User: The target is an amidohydrolase-related domain-containing protein from Actinomycetes, and the binder is a 92-residue minibinder.

Target sequence: MKAAAGTLASLCAEGLLAGIHFEGPYISAARCGAHRPSLLRTPSAAEFAELIKAADGHARMFTLAPELPGALDAIRECVTSDVIAAIGHTDATFEDSMAAIDAGCTVATHLFNAMRPLNHRDPGPITATMLDDRVTVELVNDGVHLDPAVIDLVLRAVPATRVAFITDAMDAAGMPDGDFDLGSMKVEVRSGVARLAGGGAIAGSTLTMDAAFRRGVRTNGLTLPEAAQVTALTPANALGLAHEIGSITTGKYADLVILDDDLAIKGVMKRGSWITNP

Starting binder: GKKDILVAAMEYDGKLLYLVIEYDKDTKIIVATAEVIDGDKTETYEYKMKVKPGENPMDKLVIANNQILELIKKKDPSYAGLASVAVLDLNN

Folding the sequences together gives this model.
């Protein structure tokens, strides 16, 4: 983890990545999903500080399980270090989750997936993060990770300003935009964010979001602006990037996407210049 | 496809601005609509223009975007800081 963080930090310093997302090692073994259980650790303030130091100021987000001993201190260290603390891969109770939110967590990583299930007498992290106005919830809207009815439930209960659609790229490591091999991992970097999955810098990020956008409109009943909210503006706000992407402000170019009536991309304007001219 | 659609969601001064601009290839009409959402309050704006023979519809979508923003500023001067999208010269 530290050696990979050092390599990614060098790429961030060169302006190739917007930041580093850690997903682990402080996640629950019961909810680790695709992560190797032998690489999981209990939070340690000393180890966390070493990871953040190795990231050389480029750590952007850290997903962790709040129920682990030492997790709340790690969350507070995220806040002190300007790292977004996210709840995910967790067997937390509702109370553990509320404590994590109070300590400074602002994101729920791929809500429902690898989480203690929502239960009417044991509501867990799903309920805690959906209810609290401080938290942006991520939904994997790929037609596989979540049934459309579950996504519809969240969209009715959580305002679109707190919902971020993501694809199936869930890991933490940042790289230059493009595809990379990092040990046994395949890494995709899009819009300065590293994930496991495919796509290019401008067109790839847009194309990844176009499928989630289209599904949000056609399957989940979002209006076109609401689909833009959950695929672009909310994710940008959660990462502190709204002034650079997903918004139009004084003296800034707009990032605009032109669609046909099948919701297929015809054109992309980045920073006032057409990249894919219709 | 029959239409070209430009969609944006924006935040300005703690408010949401939702924008949809549609160009209908059959009628040659661009319709821009915007919603300014401030908590429970929503203000709606509309701007229409026709694309004339020889004009580039994509350039007109950008112009319609700028015009709908100007309507918002005219009705509520607190939006005076909203930026217009620069219109590119697409001669080549």
């Amino acid at each position: 983890m530290k050696a990979a963080a050092g390599t990614l930090a060098s790429l961030c310093a060169e302006g190739l990545l917007a930041g580093i997302h850690f997903e682990g090692p402080y996640i629950s073994a019961a909810r680790c999903g695709a992560h190797r259980p032998s690489l999981l650790r209990t939070p340690s303030a000393a180890e966390f500080a070493e990871l953040i130091k190795a990231a050389d100021g480029h750590a952007r987000m850290f997903t962790l399980a709040p129920e682990l001993p030492g997790a709340l201190d790690a969350i507070r260290e995220c806040v002190t270090s300007d790292v977004i603390a996210a709840i995910g891969h967790t067997d937390a109770t509702f109370e553990d989750s509320m404590a994590a939110i109070d300590a400074g967590c602002t994101v729920a990583t791929h809500l429902f997936n690898a989480m203690r299930p929502l239960n009417h007498r044991d509501p867990g992290p799903i309920t805690a993060t959906m209810l609290d106005d401080r938290v942006t919830v991520e939904l994997v809207n790929d037609g596989v990770h979540l049934d459309p009815a579950v996504i519809d439930l969240v969209l009715r209960a959580v305002p679109a300003t707190r919902v971020a659609f993501i694809t199936d790229a869930m890991d933490a490591a940042g790289m230059p935009d493009g595809d990379f091999d990092l040990g046994s991992m395949k890494v995709e970097v899009r819009s300065g964010v590293a994930r496991l999955a495919g796509g290019g810098a401008i067109a790839g990020s847009t194309l990844t979001m176009d499928a989630a956008f289209r599904r949000g409109v056609r399957t989940n009943g979002l209006t076109l602006p609401e689909a833009a909210q959950v695929t672009a503006l909310t994710p940008a706000n959660a990462l502190g990037l709204a002034h650079e992407i997903g918004s139009i402000t004084t003296g800034k170019y707009a990032d605009l996407v032109i669609l046909d009536d099948d919701l297929a991309i015809k054109g992309v304007m980045k920073r006032g210049s057409w990249i894919t001219n219709p | 496809g029959k239409k070209d659609i430009l969609v944006a969601a924006m935040e300005y001064d703690g408010k949401l601005l939702y924008l949809v601009i549609e160009y209908d290839k059959d009628t040659k009409i661009i319709v821009a609509t915007a919603e300014v959402i401030d908590g429970d309050k929503t203000e709606t704006y509309e701007y229409k223009m026709k694309v004339k023979p020889g004009e580039n519809p994509m350039d007109k979508l950008v112009i319609a975007n700028n015009q709908i923003l100007e309507l918002i500023k005219k009705k509520d001067p607190s939006y005076a800081g909203l930026a217009s999208v620069a219109v590119l010269d697409l001669n080549n």

Where is the site?

Reply: It lies near the target's C-terminus, spanning a helical patch around L224 to N237, the strands carrying I258 and W274, and nearby loops. The binder's first strand runs alongside target L259 and D261. Residues numbered up to 92 here are the binder's, and higher ones are the target's.

All structures and binding outcomes are computed predictions, not measurements. Each variant is built on and compared with the best design so far, the template.

User: Can the Y18M/L90I variant out-bind the starting template?

Reply: No, it is predicted to fall far short, with no reliable binding arrangement. In the template, Y18 rests against target P225 and Q229 and hydrogen-bonds to Q229, while L90 meets W274. Methionine lacks the ring and hydroxyl, a plausible cost, though L90I may contribute.

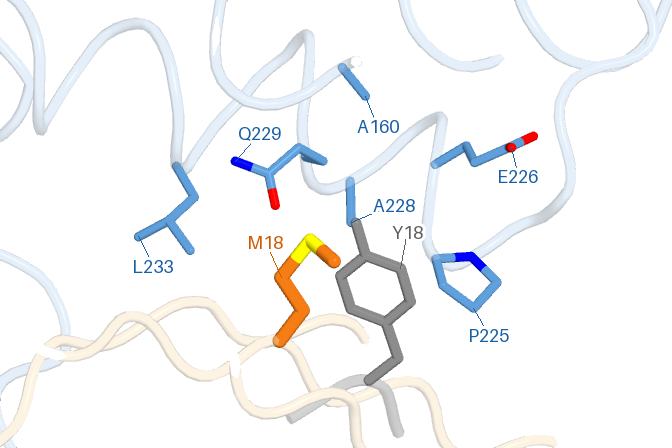
Y18M near target P225 and Q229, with the old side chain gray, the new one orange and target residues blue. Dashes in these pictures mark polar contacts in a single prediction; the text counts only contacts that most of the models share.

User: If K3N/A83I were made, would binding suffer?

Reply: Yes, it is predicted to suffer badly, and the binder finds no dependable placement. K3 bonds to target D261 through its backbone, which asparagine could also do, and A83 has no consistent target contact. These contacts don't explain the loss.

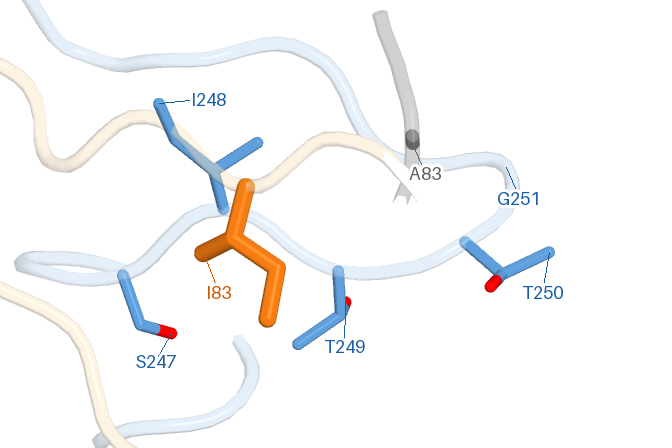
A83I near target I248, T249 and T250, with the variant laid onto the earlier design's pose.

User: If we introduce G1A/A9L, should we expect improvement?

Reply: No, expect a steep decline, with no trustworthy complex. G1 only grazes target D261, but A9, on the first strand, nestles against A228, Q229 and L233. Leucine may be too large there, although it isn't tested alone.

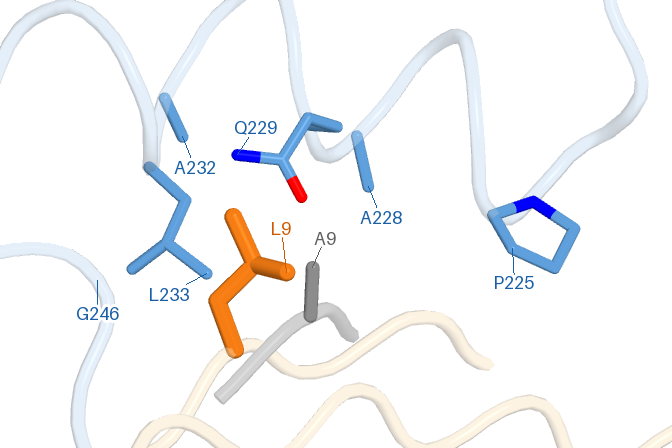
A9L beside target A228, Q229 and L233.

User: Can I5Y/A8M/M58F out-bind the template?

Reply: Yes, it is predicted to, and it becomes the template. Y5 keeps the backbone hydrogen bond to target L259 and adds contact with L224, D260 and D261. M8, like the alanine before it, only skims the target.

In the binder's helix, M58 reaches I258 and P278, whereas F58 also covers K266, G267, W274 and N277. Nearby, D59 gains a hydrogen bond to W274, L61 meets I258 and V62 meets W274. The broad ring may seat the helix better, but the three mutations share the credit.

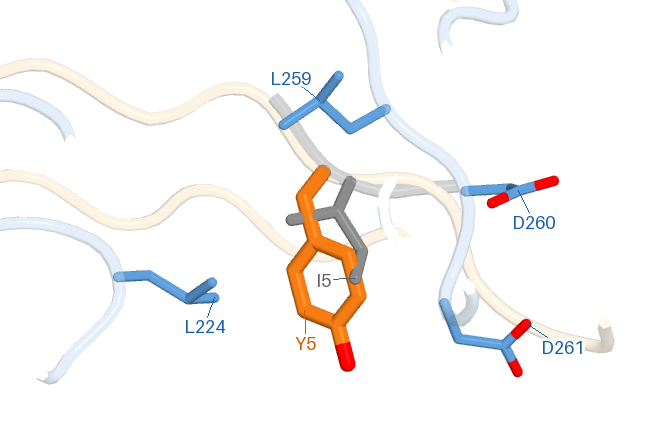
I5Y beside target L224, L259, D260 and D261.

User: Would binding suffer with D59N/S84D?

Reply: No, predicted binding actually improves, so both mutations join the template. N59 hydrogen-bonds to target W274 just as aspartate does. Loop residue S84 brushes I248, T249 and T250, while D84 brushes only I248. Binder A86 gains contact with Y253, so the loop may settle better, but the mutated residues' own contacts don't explain the gain.

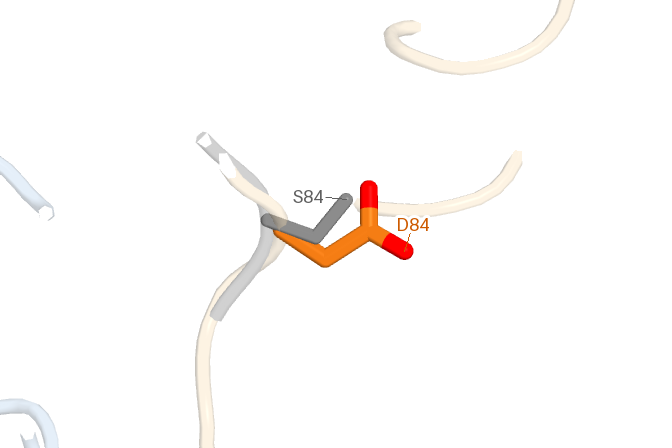
S84D, with no target residue close enough to be drawn.

User: Should we expect K3R/Y18F to improve the binder?

Reply: No, expect a large decline. R3 keeps the backbone bond to target D261 and adds contact there. F18 still lies against P225 and Q229 but, lacking the hydroxyl, loses the hydrogen bond to Q229. Binder A9 also loses Q229, and L16 loses T161. The hydroxyl may anchor this region, though the pairing leaves that uncertain.

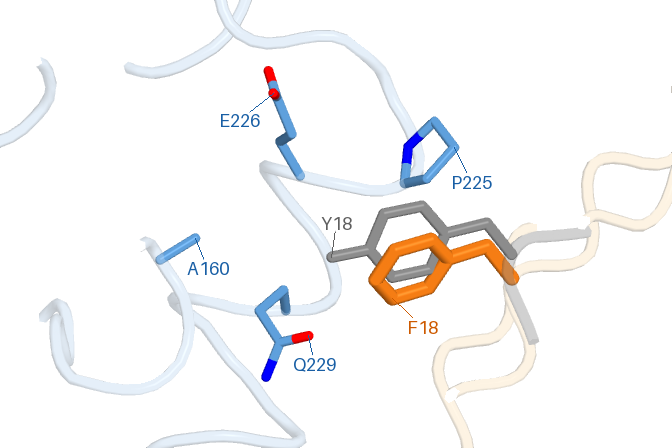
Y18F beside target P225 and Q229.

User: Can F58L/A83I out-bind the template?

Reply: No, it falls far short in the prediction. L58 keeps only target P278, giving up I258, K266, G267 and W274. A83 sits against I248, T249 and T250 in this template, but I83 makes no lasting contact. Binder A86 also loses Y253 and its backbone bond to A254. Leucine seems to cover too little, and isoleucine may displace the loop.

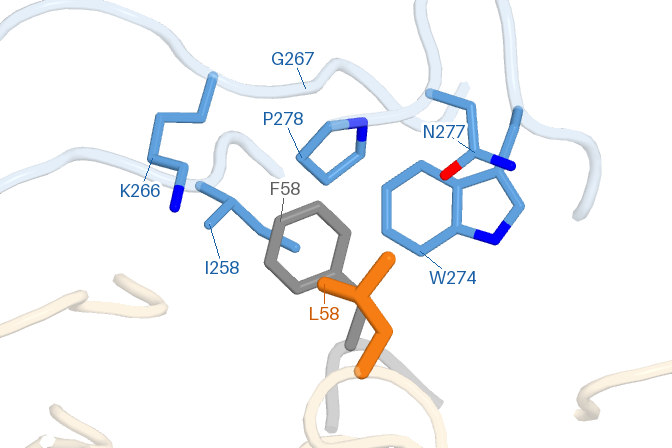
F58L amid target I258, K266, G267, W274 and P278.

User: If M8V/A9W/V20A were made, would binding suffer?

Reply: Yes, severely, according to a prediction that yields no convincing complex. In the template, M8 touches target I248, and V20 lies against L224 and P225. Shortening them could remove nonpolar contact, while tryptophan probably crowds A9's spot against the target helix.

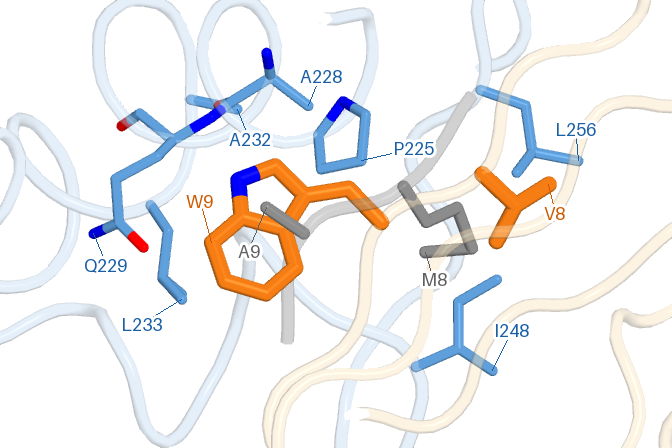
A9W and M8V near target A228, Q229, L233 and I248.

User: Should we expect improvement from D4E/Y5I?

Reply: No, expect no meaningful change, so the template stays. E4, like D4, only grazes the target strand. I5 loses tyrosine's contacts with L224, D260 and D261 but keeps the backbone bond to L259, and binder K3 gains contact with D261. Backbone pairing therefore seems to matter more here than the ring.

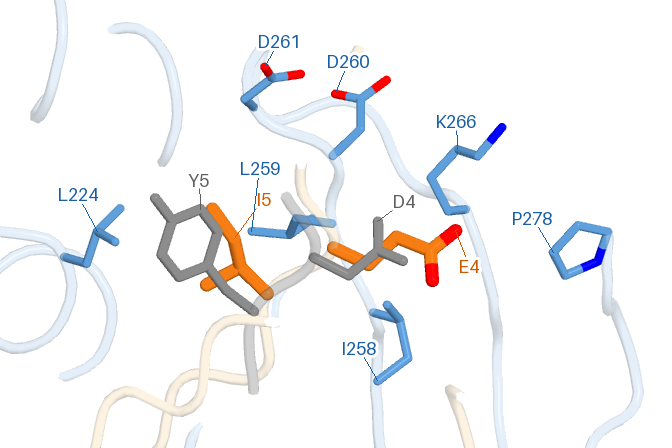
Y5I and D4E near target L224, I258, L259, D260 and D261.

User: Can L16E/V87I/L88P out-bind the template?

Reply: No, it is predicted to fall well short, and the binder shifts position. E16 trades leucine's contact with target T161 for a glancing one, and I87 loses valine's contact with M269. P88 still touches G272 but loses Y253 and the backbone hydrogen bond to G272. Proline has no backbone NH and restricts the chain, which may disturb this loop. The A86 backbone bond to A254 also disappears.

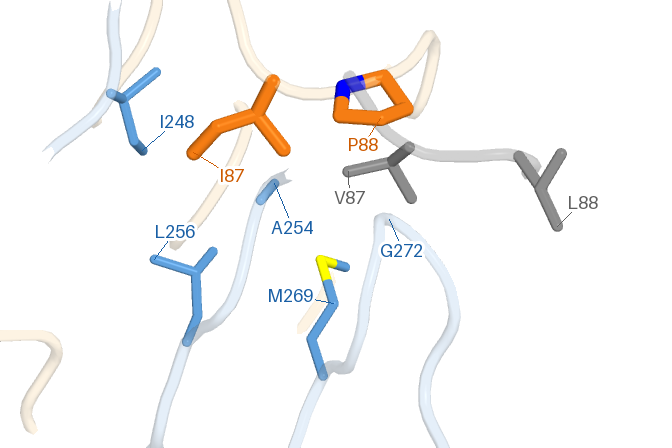
L88P and V87I near target A254, M269 and G272, with the old binder laid onto the new pose.

User: Would binding suffer with Y18L/V87I/L88F?

Reply: Yes, the modelled loss is large, with no credible docking. Leucine cannot make Y18's hydrogen bond to target Q229, and the larger loop residues may fit poorly against M269, Y253 and G272. Any of the three could be responsible.

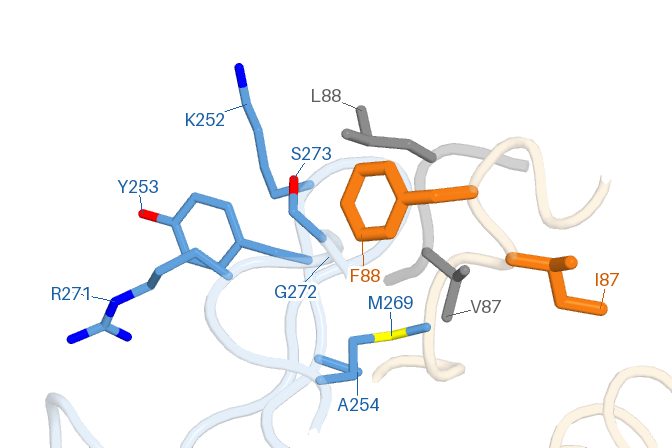
L88F and V87I near target Y253, M269 and G272.

User: If we introduce D4N/L61A, should we expect improvement?

Reply: No, expect a decline. N4 makes firmer contact with target I258 than aspartate does and hydrogen-bonds to the L259 backbone. However, A61 loses leucine's contact with I258, F58 loses K266 and G267, and V62 loses W274. L61 probably helps support the helix against the target.

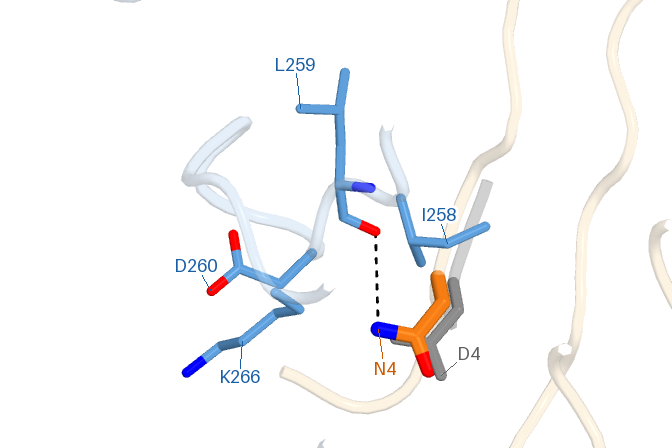
D4N beside target I258, L259, D260 and K266.

User: Can L61K/L88I out-bind the template?

Reply: No, it is predicted to bind far worse, without a well-defined position. Lysine puts a charge where L61 meets nonpolar target I258. Isoleucine branches closer to the backbone than leucine and might disturb the bond from position 88 to G272. Their effects can't be separated.

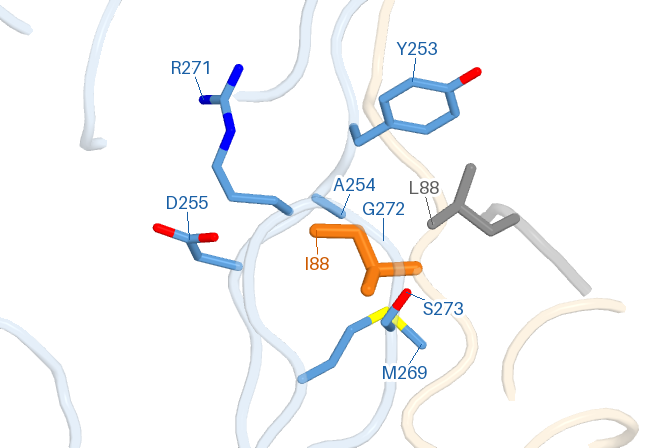
L88I near target Y253, M269 and G272, with the variant laid onto the earlier design's pose.

User: If G1H/L6I/L16I were made, would binding suffer?

Reply: Yes, predicted binding suffers. H1 gains hydrogen bonds to target D260, D261 and D262, and I6 keeps leucine's contacts with L256 and I258. I16 leaves T161 and only skims Q229 and L233. Elsewhere, binder E11 and V62 gain contacts, but F58 loses G267, A83 loses T249 and A86 loses its backbone bond to A254. The losses apparently outweigh the gains.

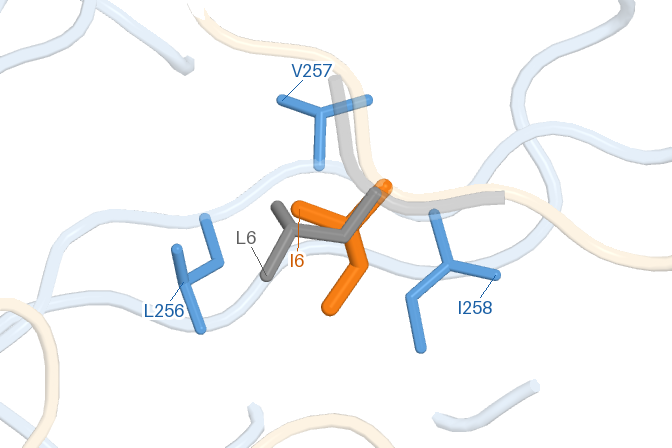
L6I beside target L256, V257 and I258.

User: Should we expect K3R/D4L/V20T to improve the binder?

Reply: No, expect about the same binding, leaving the template unchanged. R3 keeps its backbone bond and adds contact with target D261, and L4 lies more fully against I258, D260 and K266. The more polar T20 loosens valine's contact with L224 and P225, so the effects may cancel. Since K3R is tolerated here, Y18F is the likelier cause of the K3R/Y18F decline.

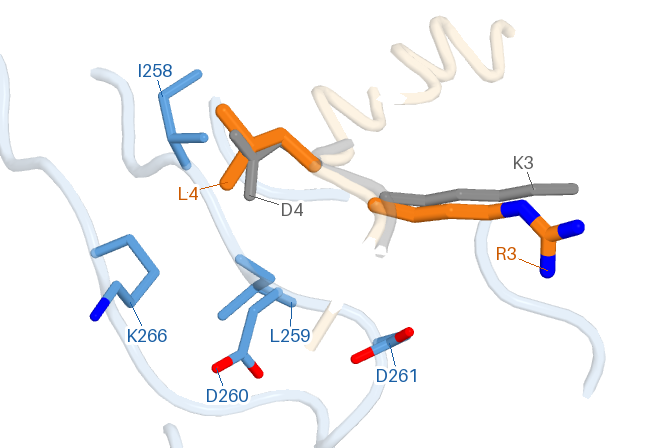
D4L and K3R near target I258, D260, D261 and K266.

User: Can D4E/A9Y out-bind the template?

Reply: No, the prediction is far worse and gives no reliable complex. Position 4 makes only light contact, and D4E is tolerated alongside Y5I, which points to A9Y. As with leucine and tryptophan, there is probably too little room against target A228, Q229 and L233.

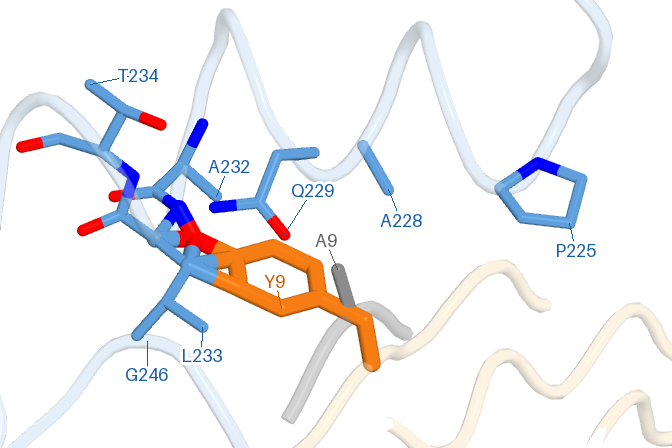
A9Y beside target A228, Q229 and L233.

User: Which design is best overall?

Reply: The I5Y/A8M/M58F/D59N/S84D design is predicted to bind far better than the start, with a confidently modelled interface.

Final binder: GKKDYLVMAMEYDGKLLYLVIEYDKDTKIIVATAEVIDGDKTETYEYKMKVKPGENPFNKLVIANNQILELIKKKDPSYAGLADVAVLDLNN

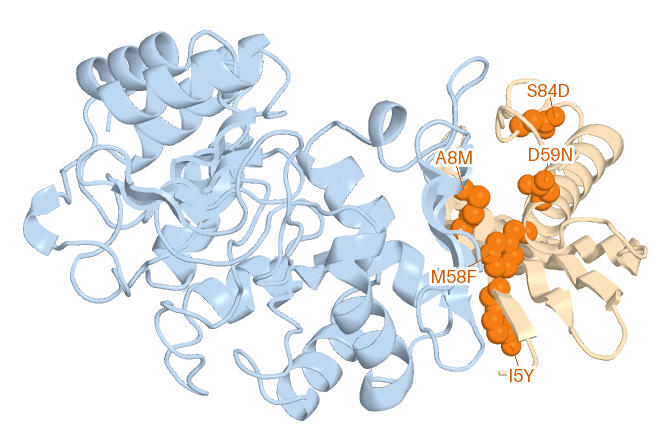
The whole final complex, with the target pale blue, the binder pale orange and side chains that differ from the start as orange spheres.

User: What does this target want from a binder?

Reply: The predictions favor a first strand that pairs through the backbones of binder positions 3 and 5 with target D261 and L259, with some freedom in the side chains at 3 to 5. Against the target's helical patch, they favor a small alanine at 9 and a tyrosine at 18 that can hydrogen-bond to Q229, with leucine at 16 reaching T161.

On the binder's helix, they favor aromatic F58 and nonpolar L61 and V62 over target I258 and W274, with N59 hydrogen-bonding to W274. In the C-terminal loop, they favor small A83, V87 against M269, and backbone bonds from A86 and L88 to A254 and G272.

Because the mutations come in groups, these preferences are inferences. The predictions argue against bulk at 9 or 83, removing the hydroxyl at 18, shrinking 58, a small or charged residue at 61, and replacing L88 with proline, phenylalanine or isoleucine.